User: The target is a HEPN domain-containing protein: MKLEPREIIDTCSQHYFNWKQEALASKDPEKAKKYMEKAFFWLELQNNLLMLWTIEKTMGHDPLVKEKIELAQININKKIIDYASNILEDISKEQVNGIE

The starting binder is a nanobody, numbered sequentially along its chain: QVQLVESGGGVVQPGRSLRLSCAASGFTFYDALSGWYRQAPGKQRELVASIMSFFGLINYADSVKGRFTISRDNSKNTMYLQMNSLKPEDTAVYYCATARFSDGSRGPKSHWGQGTQVTVSS

The two are predicted to dock like this:
Amino acid sequence: MKLEPREIIDTCSQHYFNWKQEALASKDPEKAKKYMEKAFFWLELQNNLLMLWTIEKTMGHDPLVKEKIELAQININKKIIDYASNILEDISKEQVNGIE
Amino acid sequence: QVQLVESGGGVVQPGRSLRLSCAASGFTFYDALSGWYRQAPGKQRELVASIMSFFGLINYADSVKGRFTISRDNSKNTMYLQMNSLKPEDTAVYYCATARFSDGSRGPKSHWGQGTQVTVSS
Repeated sequence: MKLEPREIIDTCSQHYFNWKQEALASKDPEKAKKYMEKAFFWLELQNNLLMLWTIEKTMGHDPLVKEKIELAQININKKIIDYASNILEDISKEQVNGIE
Repeated sequence: QVQLVESGGGVVQPGRSLRLSCAASGFTFYDALSGWYRQAPGKQRELVASIMSFFGLINYADSVKGRFTISRDNSKNTMYLQMNSLKPEDTAVYYCATARFSDGSRGPKSHWGQGTQVTVSS
């Protein structure tokens, strides 16, 4: 993952805010809970990415640290992929139910 | 208005290739979660491939890994699915889809194309 850290932080913050606002606007407690879970995904992702970049910047020249950073990045990518695999269907189902 | 239009489907023999296209208007692929889904008769719609352009991450269903390739041409605002080594079990209606937060409106919206039929038969 070679994206600029500021761009990733801003994007994670934007998604967190948007999902949180959907949760706060929802009158259905179960929908509100699901929206907060999605918001927390983005908050956790931001925190993990910030931690990795800080470690890489301060200690990334150490080969042992570099290997651990690469493994952690693989795990983060898996979480992003899992989120992406499910989110489009989840949004589509809610739009159909809410509209019709 | 966001619109997605699929093309490139057809009837082919096993082992052959097809390339699906998804042309977008009303938004751009570079800042969205986008992908290809398929639905075979009597089955649930399943994810085939997805691209999260922002993270530079691509995901494939296990059943298509190594045979299908998702890609995007930002200059034409078009997403592609290259399908190689096609098998009868790939027979389905293929849909392109996207999810994004709208500007200043309620939460994220999904948009789906009309679908294009792919039939792989002897």

Reply: All structures and binding changes discussed here are computed predictions, not experimental observations.

User: What do Leu33→Trp in the binder's CDR1 loop and Phe54→Ala in CDR2 do together?

Reply: They are expected to hurt. Neither this mutant nor the starting design has a reliable pose on the target, so contacts cannot say why. The starting design remains the parent, the best so far and the basis for new mutants.

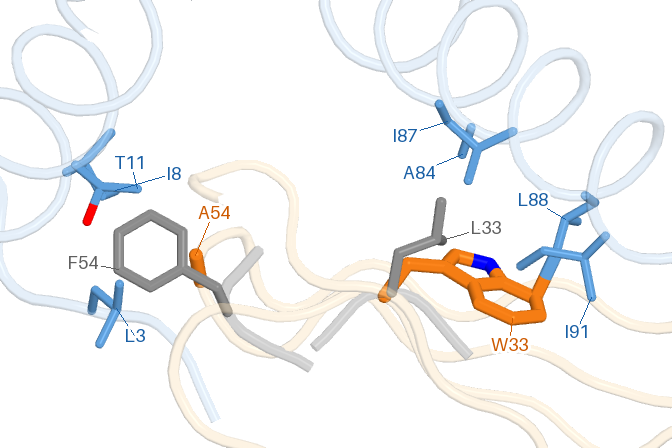
Leu33→Trp and Phe54→Ala, with old side chains gray, new ones orange and target residues, including Thr11 and Leu88, blue. These views use one predicted model apiece and draw its polar contacts as dashes; a bond that most other predictions lack is treated as absent in the text.

User: What about Phe54→Tyr alone?

Reply: The predicted effect is neutral, so the parent stays. Tyrosine adds a hydroxyl to the ring, but the binder's placement remains uncertain.

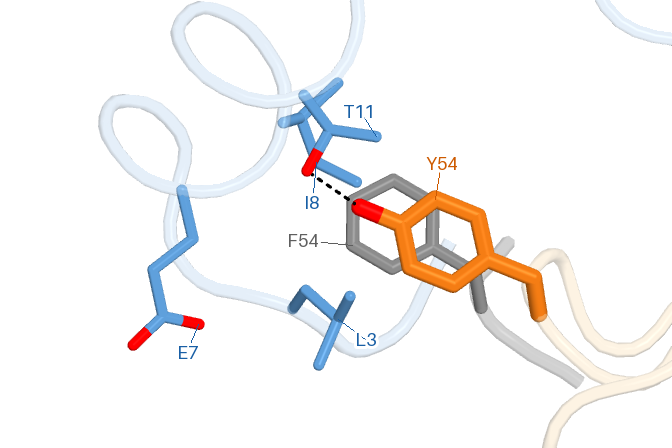
Phe54→Tyr with target Leu3, Glu7, Ile8 and Thr11.

User: And Asp103→Gly, in CDR3?

Reply: This substitution is expected to help, and the mutant becomes the parent. A credible pose now appears, with Gly103 just grazing target Asn18, Trp19 and Glu22. Removing the aspartate may relieve repulsion from Glu22, or glycine may let the loop fit more easily against the helix.

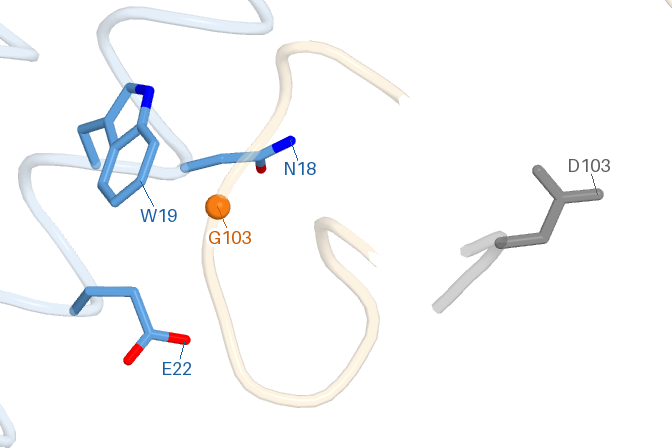
Asp103→Gly with target Asn18, Trp19 and Glu22, the old binder overlaid on the new pose.

User: How does Lys109→Arg with Ser110→Asn fare, in the same loop?

Reply: Essentially no change is predicted, and neither is kept. Position 109 finds no lasting partner with either basic side chain, while asparagine at 110 rests against target Ile91 as serine does. Binder Met52 gains contact with target Ile80, without evident benefit.

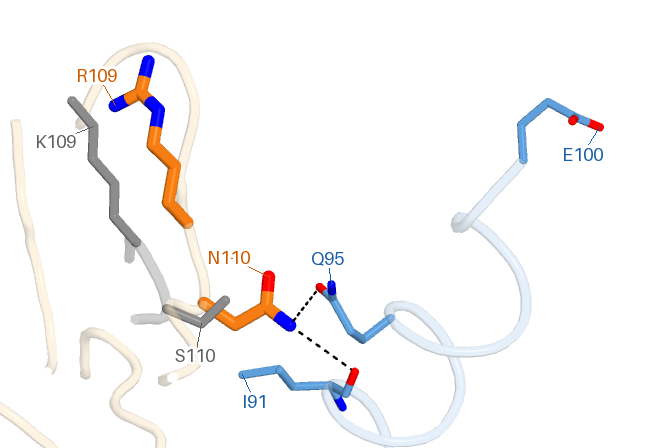
Lys109→Arg and Ser110→Asn with target Ile91, Gln95 and Glu100.

User: What happens with Ser102→Arg and Ser110→Ala?

Reply: The predicted effect is negative, so both CDR3 serines stay. In the parent, Ser102 lies against target His15 and Asn18, and Ser110 against target Ile91. The mutant cannot be placed reliably. Arginine may be too long for its site, though the alanine could also be responsible.

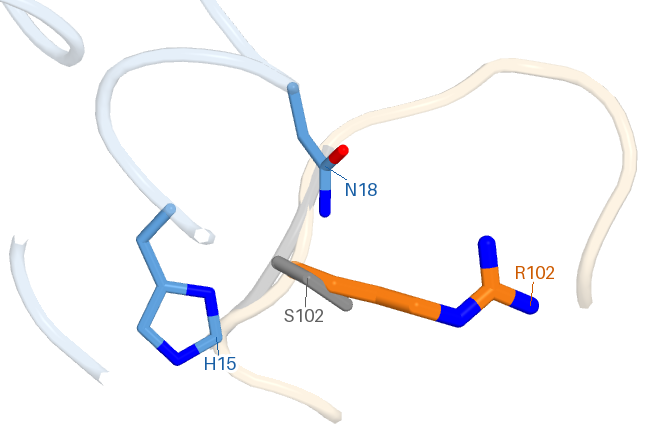
Ser102→Arg with target His15 and Asn18.

User: How about Phe54→Ser with Pro108→Arg?

Reply: That pair is expected to hurt and is dropped. The parent's Phe54 sits against target Leu3 and Thr11, while Pro108 in CDR3 only brushes target Glu100. The mutant's pose is uncertain. Losing either the aromatic surface or proline's restraint on the loop could account for the result.

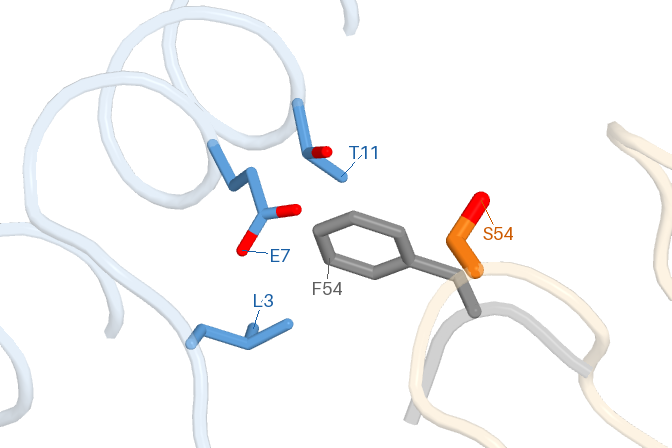
Phe54→Ser with target Leu3, Glu7 and Thr11.

User: And Met52→Leu with Phe54→Gly, both in CDR2?

Reply: Here the predicted effect is strongly negative, and the parent stands. Met52 originally meets target Ile81 and Ala84, and Phe54 meets target Leu3 and Thr11, but the mutant has no dependable pose. Branched leucine may fit less well than flexible methionine, and glycine removes a side chain while loosening the backbone. Their effects cannot be separated.

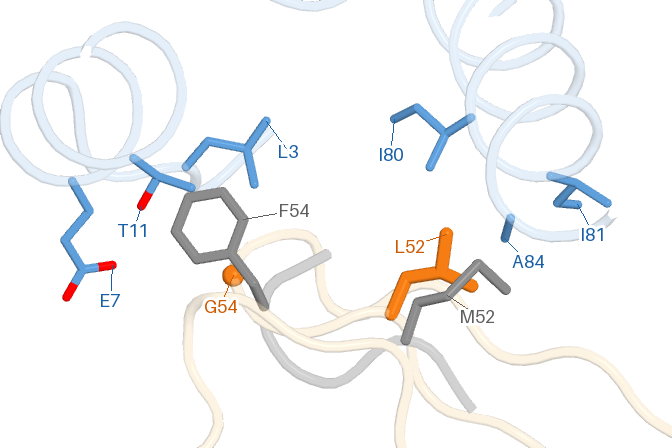
Met52→Leu and Phe54→Gly with target residues including Leu3, Thr11, Ile81 and Ala84.

User: What do Ile58→Thr in CDR2 and Phe101→Trp in CDR3 do?

Reply: They are expected to help greatly, and both pass into the new parent. Ile58 has no persistent contact, and Thr58 only skims target Ile81. Phe101 lies against target His15, Trp42, Tyr83 and Ala84, with backbone hydrogen bonds to target Trp19 and Tyr83. Trp101, whose larger ring carries an NH donor, instead hydrogen-bonds to target His15 and rests on Asn18, Trp19 and Glu22.

Elsewhere, binder Met52 and Phe55 gain contact with target Ile80 and Leu3, respectively, and the backbone of binder Gly107 bonds to target Glu22. This suggests a broader resettling of the interface, which cannot be credited to either substitution alone.

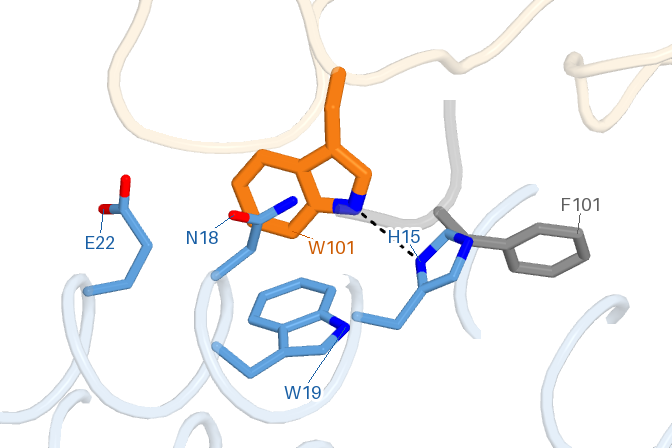
Phe101→Trp with target His15, Asn18, Trp19 and Glu22, the old binder overlaid on the new pose.

User: What does Leu33→His do?

Reply: It is expected to hurt badly, so leucine stays. Leu33 nestles against target Ala84, Ile87 and Leu88, a nonpolar patch on a helix. Histidine keeps Ala84 and Leu88 but loses Ile87, and its polar ring probably suits this patch poorly. A new contact between binder Leu57 and target Ile81 does not compensate.

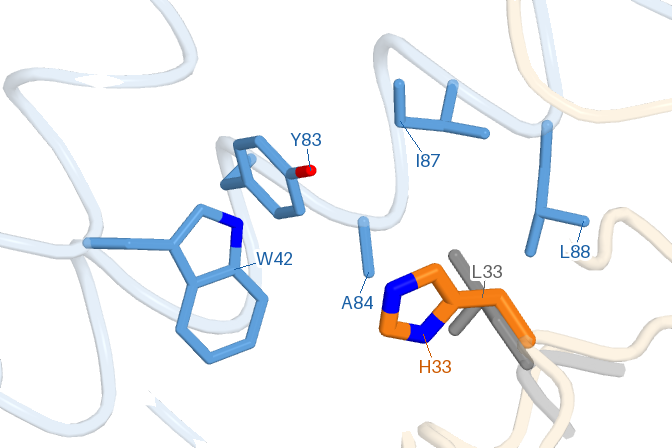
Leu33→His with target residues including Ala84, Ile87 and Leu88.

User: And Leu33→Tyr with Ser110→Asp?

Reply: A large negative effect is predicted, and neither is adopted. The parent's contacts here, with target Ala84, Ile87, Leu88 and Ile91, give way to an uncertain pose. Tyrosine may crowd the leucine's site, and aspartate would put a charge beside nonpolar Ile91. Either could contribute.

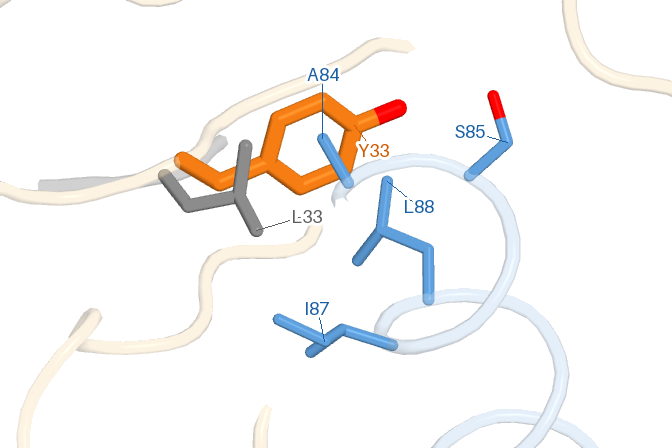
Leu33→Tyr with target Ala84, Ser85, Ile87 and Leu88.

User: How does Phe55→Tyr in CDR2 compare with the parent?

Reply: Its predicted effect is neutral, and phenylalanine is retained. Phe55 touches target Leu3, Trp42, Leu45 and Ile80. Tyrosine keeps Ile80, trades the others for target Lys2, Ile8 and Leu49, and hydrogen-bonds to Gln73. Meanwhile, binder Phe54 leaves target Glu7, meets Ile8 and Trp42, and forms a backbone-to-backbone hydrogen bond with Leu3. The gains and losses appear to balance.

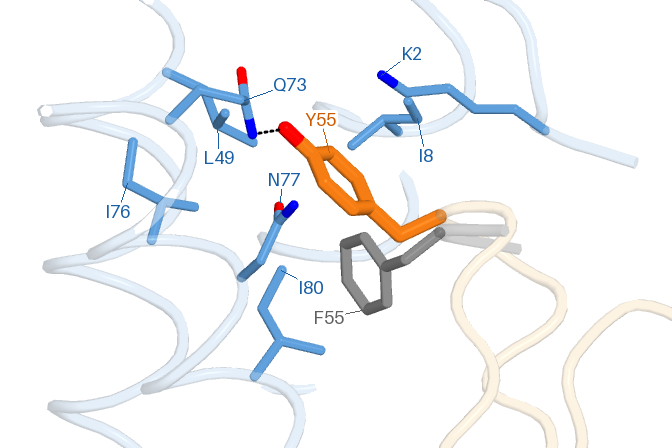
Phe55→Tyr with target residues including Lys2, Ile8, Leu49, Gln73 and Ile80.

User: What about Leu57→Tyr in CDR2 with Trp101→Phe?

Reply: Together they are expected to hurt severely, leaving the parent in place. There, Leu57 leans on target Asn77 and Ile80, and Trp101 hydrogen-bonds to target His15. No trustworthy pose emerges for the mutant. Phenylalanine lacks tryptophan's donor, but an earlier parent has a credible pose with Phe101, so tyrosine's bulk at 57 may matter too.

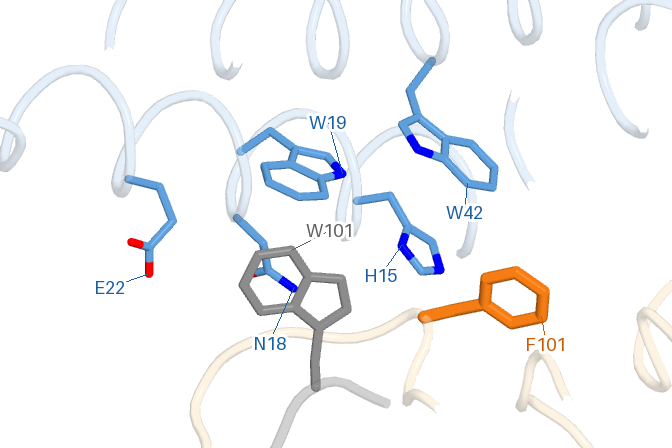
Trp101→Phe with target His15, Asn18, Trp19, Glu22 and Trp42, the mutant overlaid on the parent's pose.

User: What comes of Phe54→Arg with Arg106→Val?

Reply: The predicted effect is positive, making this mutant the parent. Phe54 touches target Leu3, Glu7 and Thr11, whereas Arg54 forms a salt bridge with Glu7 and both touches and hydrogen-bonds to Thr11. In CDR3, Arg106 only grazes target Glu22, and Val106 has no stable partner.

Binder Tyr30 also gains a hydrogen bond to target Glu7. Binder Trp101 exchanges its hydrogen bond to target His15 and contact with Asn18 for contact with Trp42 and a backbone hydrogen bond to Tyr83, while binder Met52 loses target Ile80. Charge pairing at Glu7 is a plausible reason for the gain, but Arg54 is not tested alone.

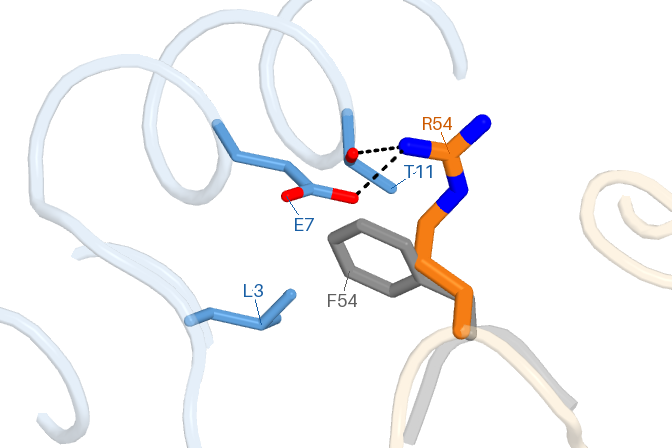
Phe54→Arg with target Leu3, Glu7 and Thr11.

User: And Gly103→Ser?

Reply: Serine is expected to hurt, so glycine stays. The light contacts with target Asn18, Trp19 and Glu22 disappear. Binder Trp101 moves from target Trp42 and its bond with Tyr83 toward Asn18 and Trp19, and binder Tyr37 loses target Ile91, although binder Met52 regains target Ile80. Since aspartate also fares worse than glycine, the loop may need glycine's small size or backbone freedom.

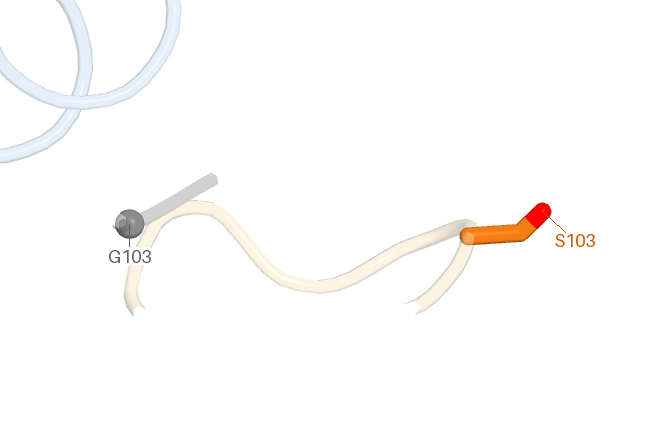
Gly103→Ser, the old binder overlaid on the new pose, with no target residue near enough to draw.

User: What does Asn59→Tyr do in CDR2?

Reply: The predicted effect is strongly negative, and asparagine is kept. Both side chains touch target Ile81. Elsewhere, binder Tyr37 loses target Ile91 and binder Met52 gains target Ile80. These modest changes do not explain so large a penalty.

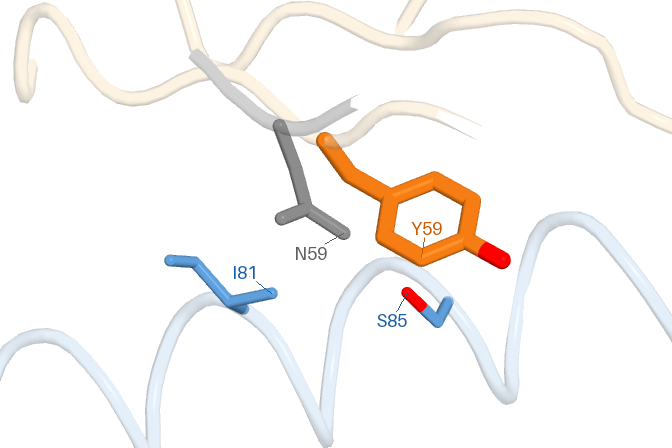
Asn59→Tyr with target Ile81 and Ser85.

User: How about Trp101→Ser?

Reply: It is expected neither to help nor to hurt, so the parent is unchanged. Trp101 rests on target His15, Trp42, Tyr83 and Ala84, whereas serine touches target Glu22 in a shifted pose. Binder Met52 moves from target Ile81 and Ala84 to Trp42, and binder Tyr30 loses its bond to target Glu7. Binder Leu57 gains target Ile81, and the backbone of binder Ser102 bonds to Glu22. This rearrangement may make up for the missing ring.

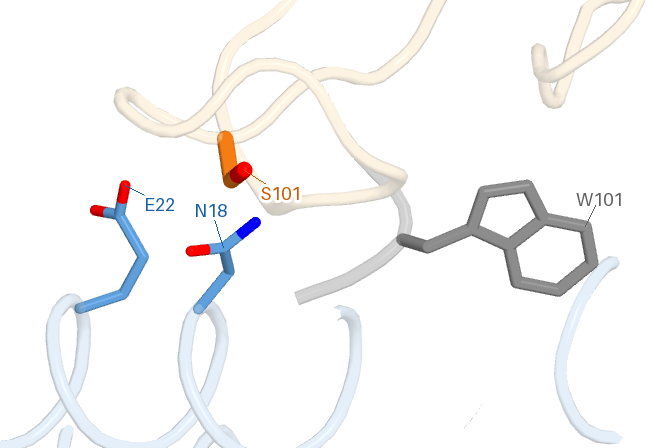
Trp101→Ser with target Asn18 and Glu22, the old binder overlaid on the new pose.

User: Which design is best overall?

Reply: The one carrying Phe54→Arg, Ile58→Thr, Phe101→Trp, Asp103→Gly and Arg106→Val. Their combined predicted effect is strongly positive relative to the start, and the interface is modelled with confidence.

Its sequence is: QVQLVESGGGVVQPGRSLRLSCAASGFTFYDALSGWYRQAPGKQRELVASIMSRFGLTNYADSVKGRFTISRDNSKNTMYLQMNSLKPEDTAVYYCATARWSGGSVGPKSHWGQGTQVTVSS

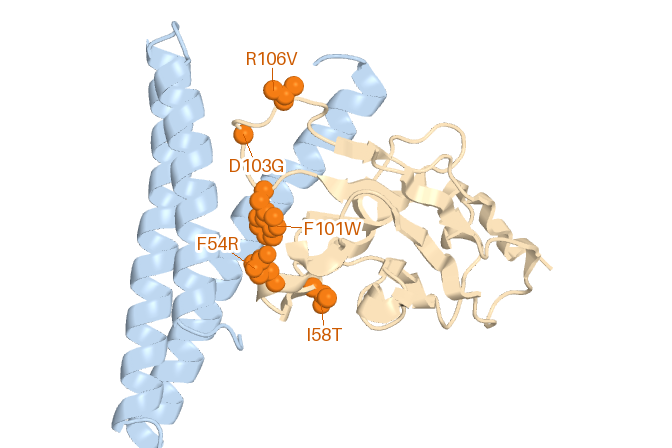
The whole final complex, with the target pale blue, the binder pale orange and side chains that differ from the start as orange spheres.

User: What does this target want from a binder?

Reply: The predictions favor largely nonpolar cover for the target's helical surface from Ile80 to Ile91. Binder Leu33, Met52, Phe55 and Leu57 supply it, along with framework Tyr37, Leu47 and Trp112. Polar partners suit the other contacts: binder Tyr30 and Arg54 at target Glu7, and binder Ser102 at target His15 and Asn18.

Single substitutions in the binder support aliphatic leucine at 33, compact asparagine at 59 and glycine at 103, while 55 accepts phenylalanine or tyrosine. Arg54 and Trp101 are favored only as members of pairs, and serine does about as well at 101.

The predictions argue against histidine at 33, tyrosine at 59, and aspartate or serine at 103. Less certainly, because the evidence comes from paired substitutions, they also disfavor large aromatics at 33 or 57, very small residues at 54, and arginine at 102.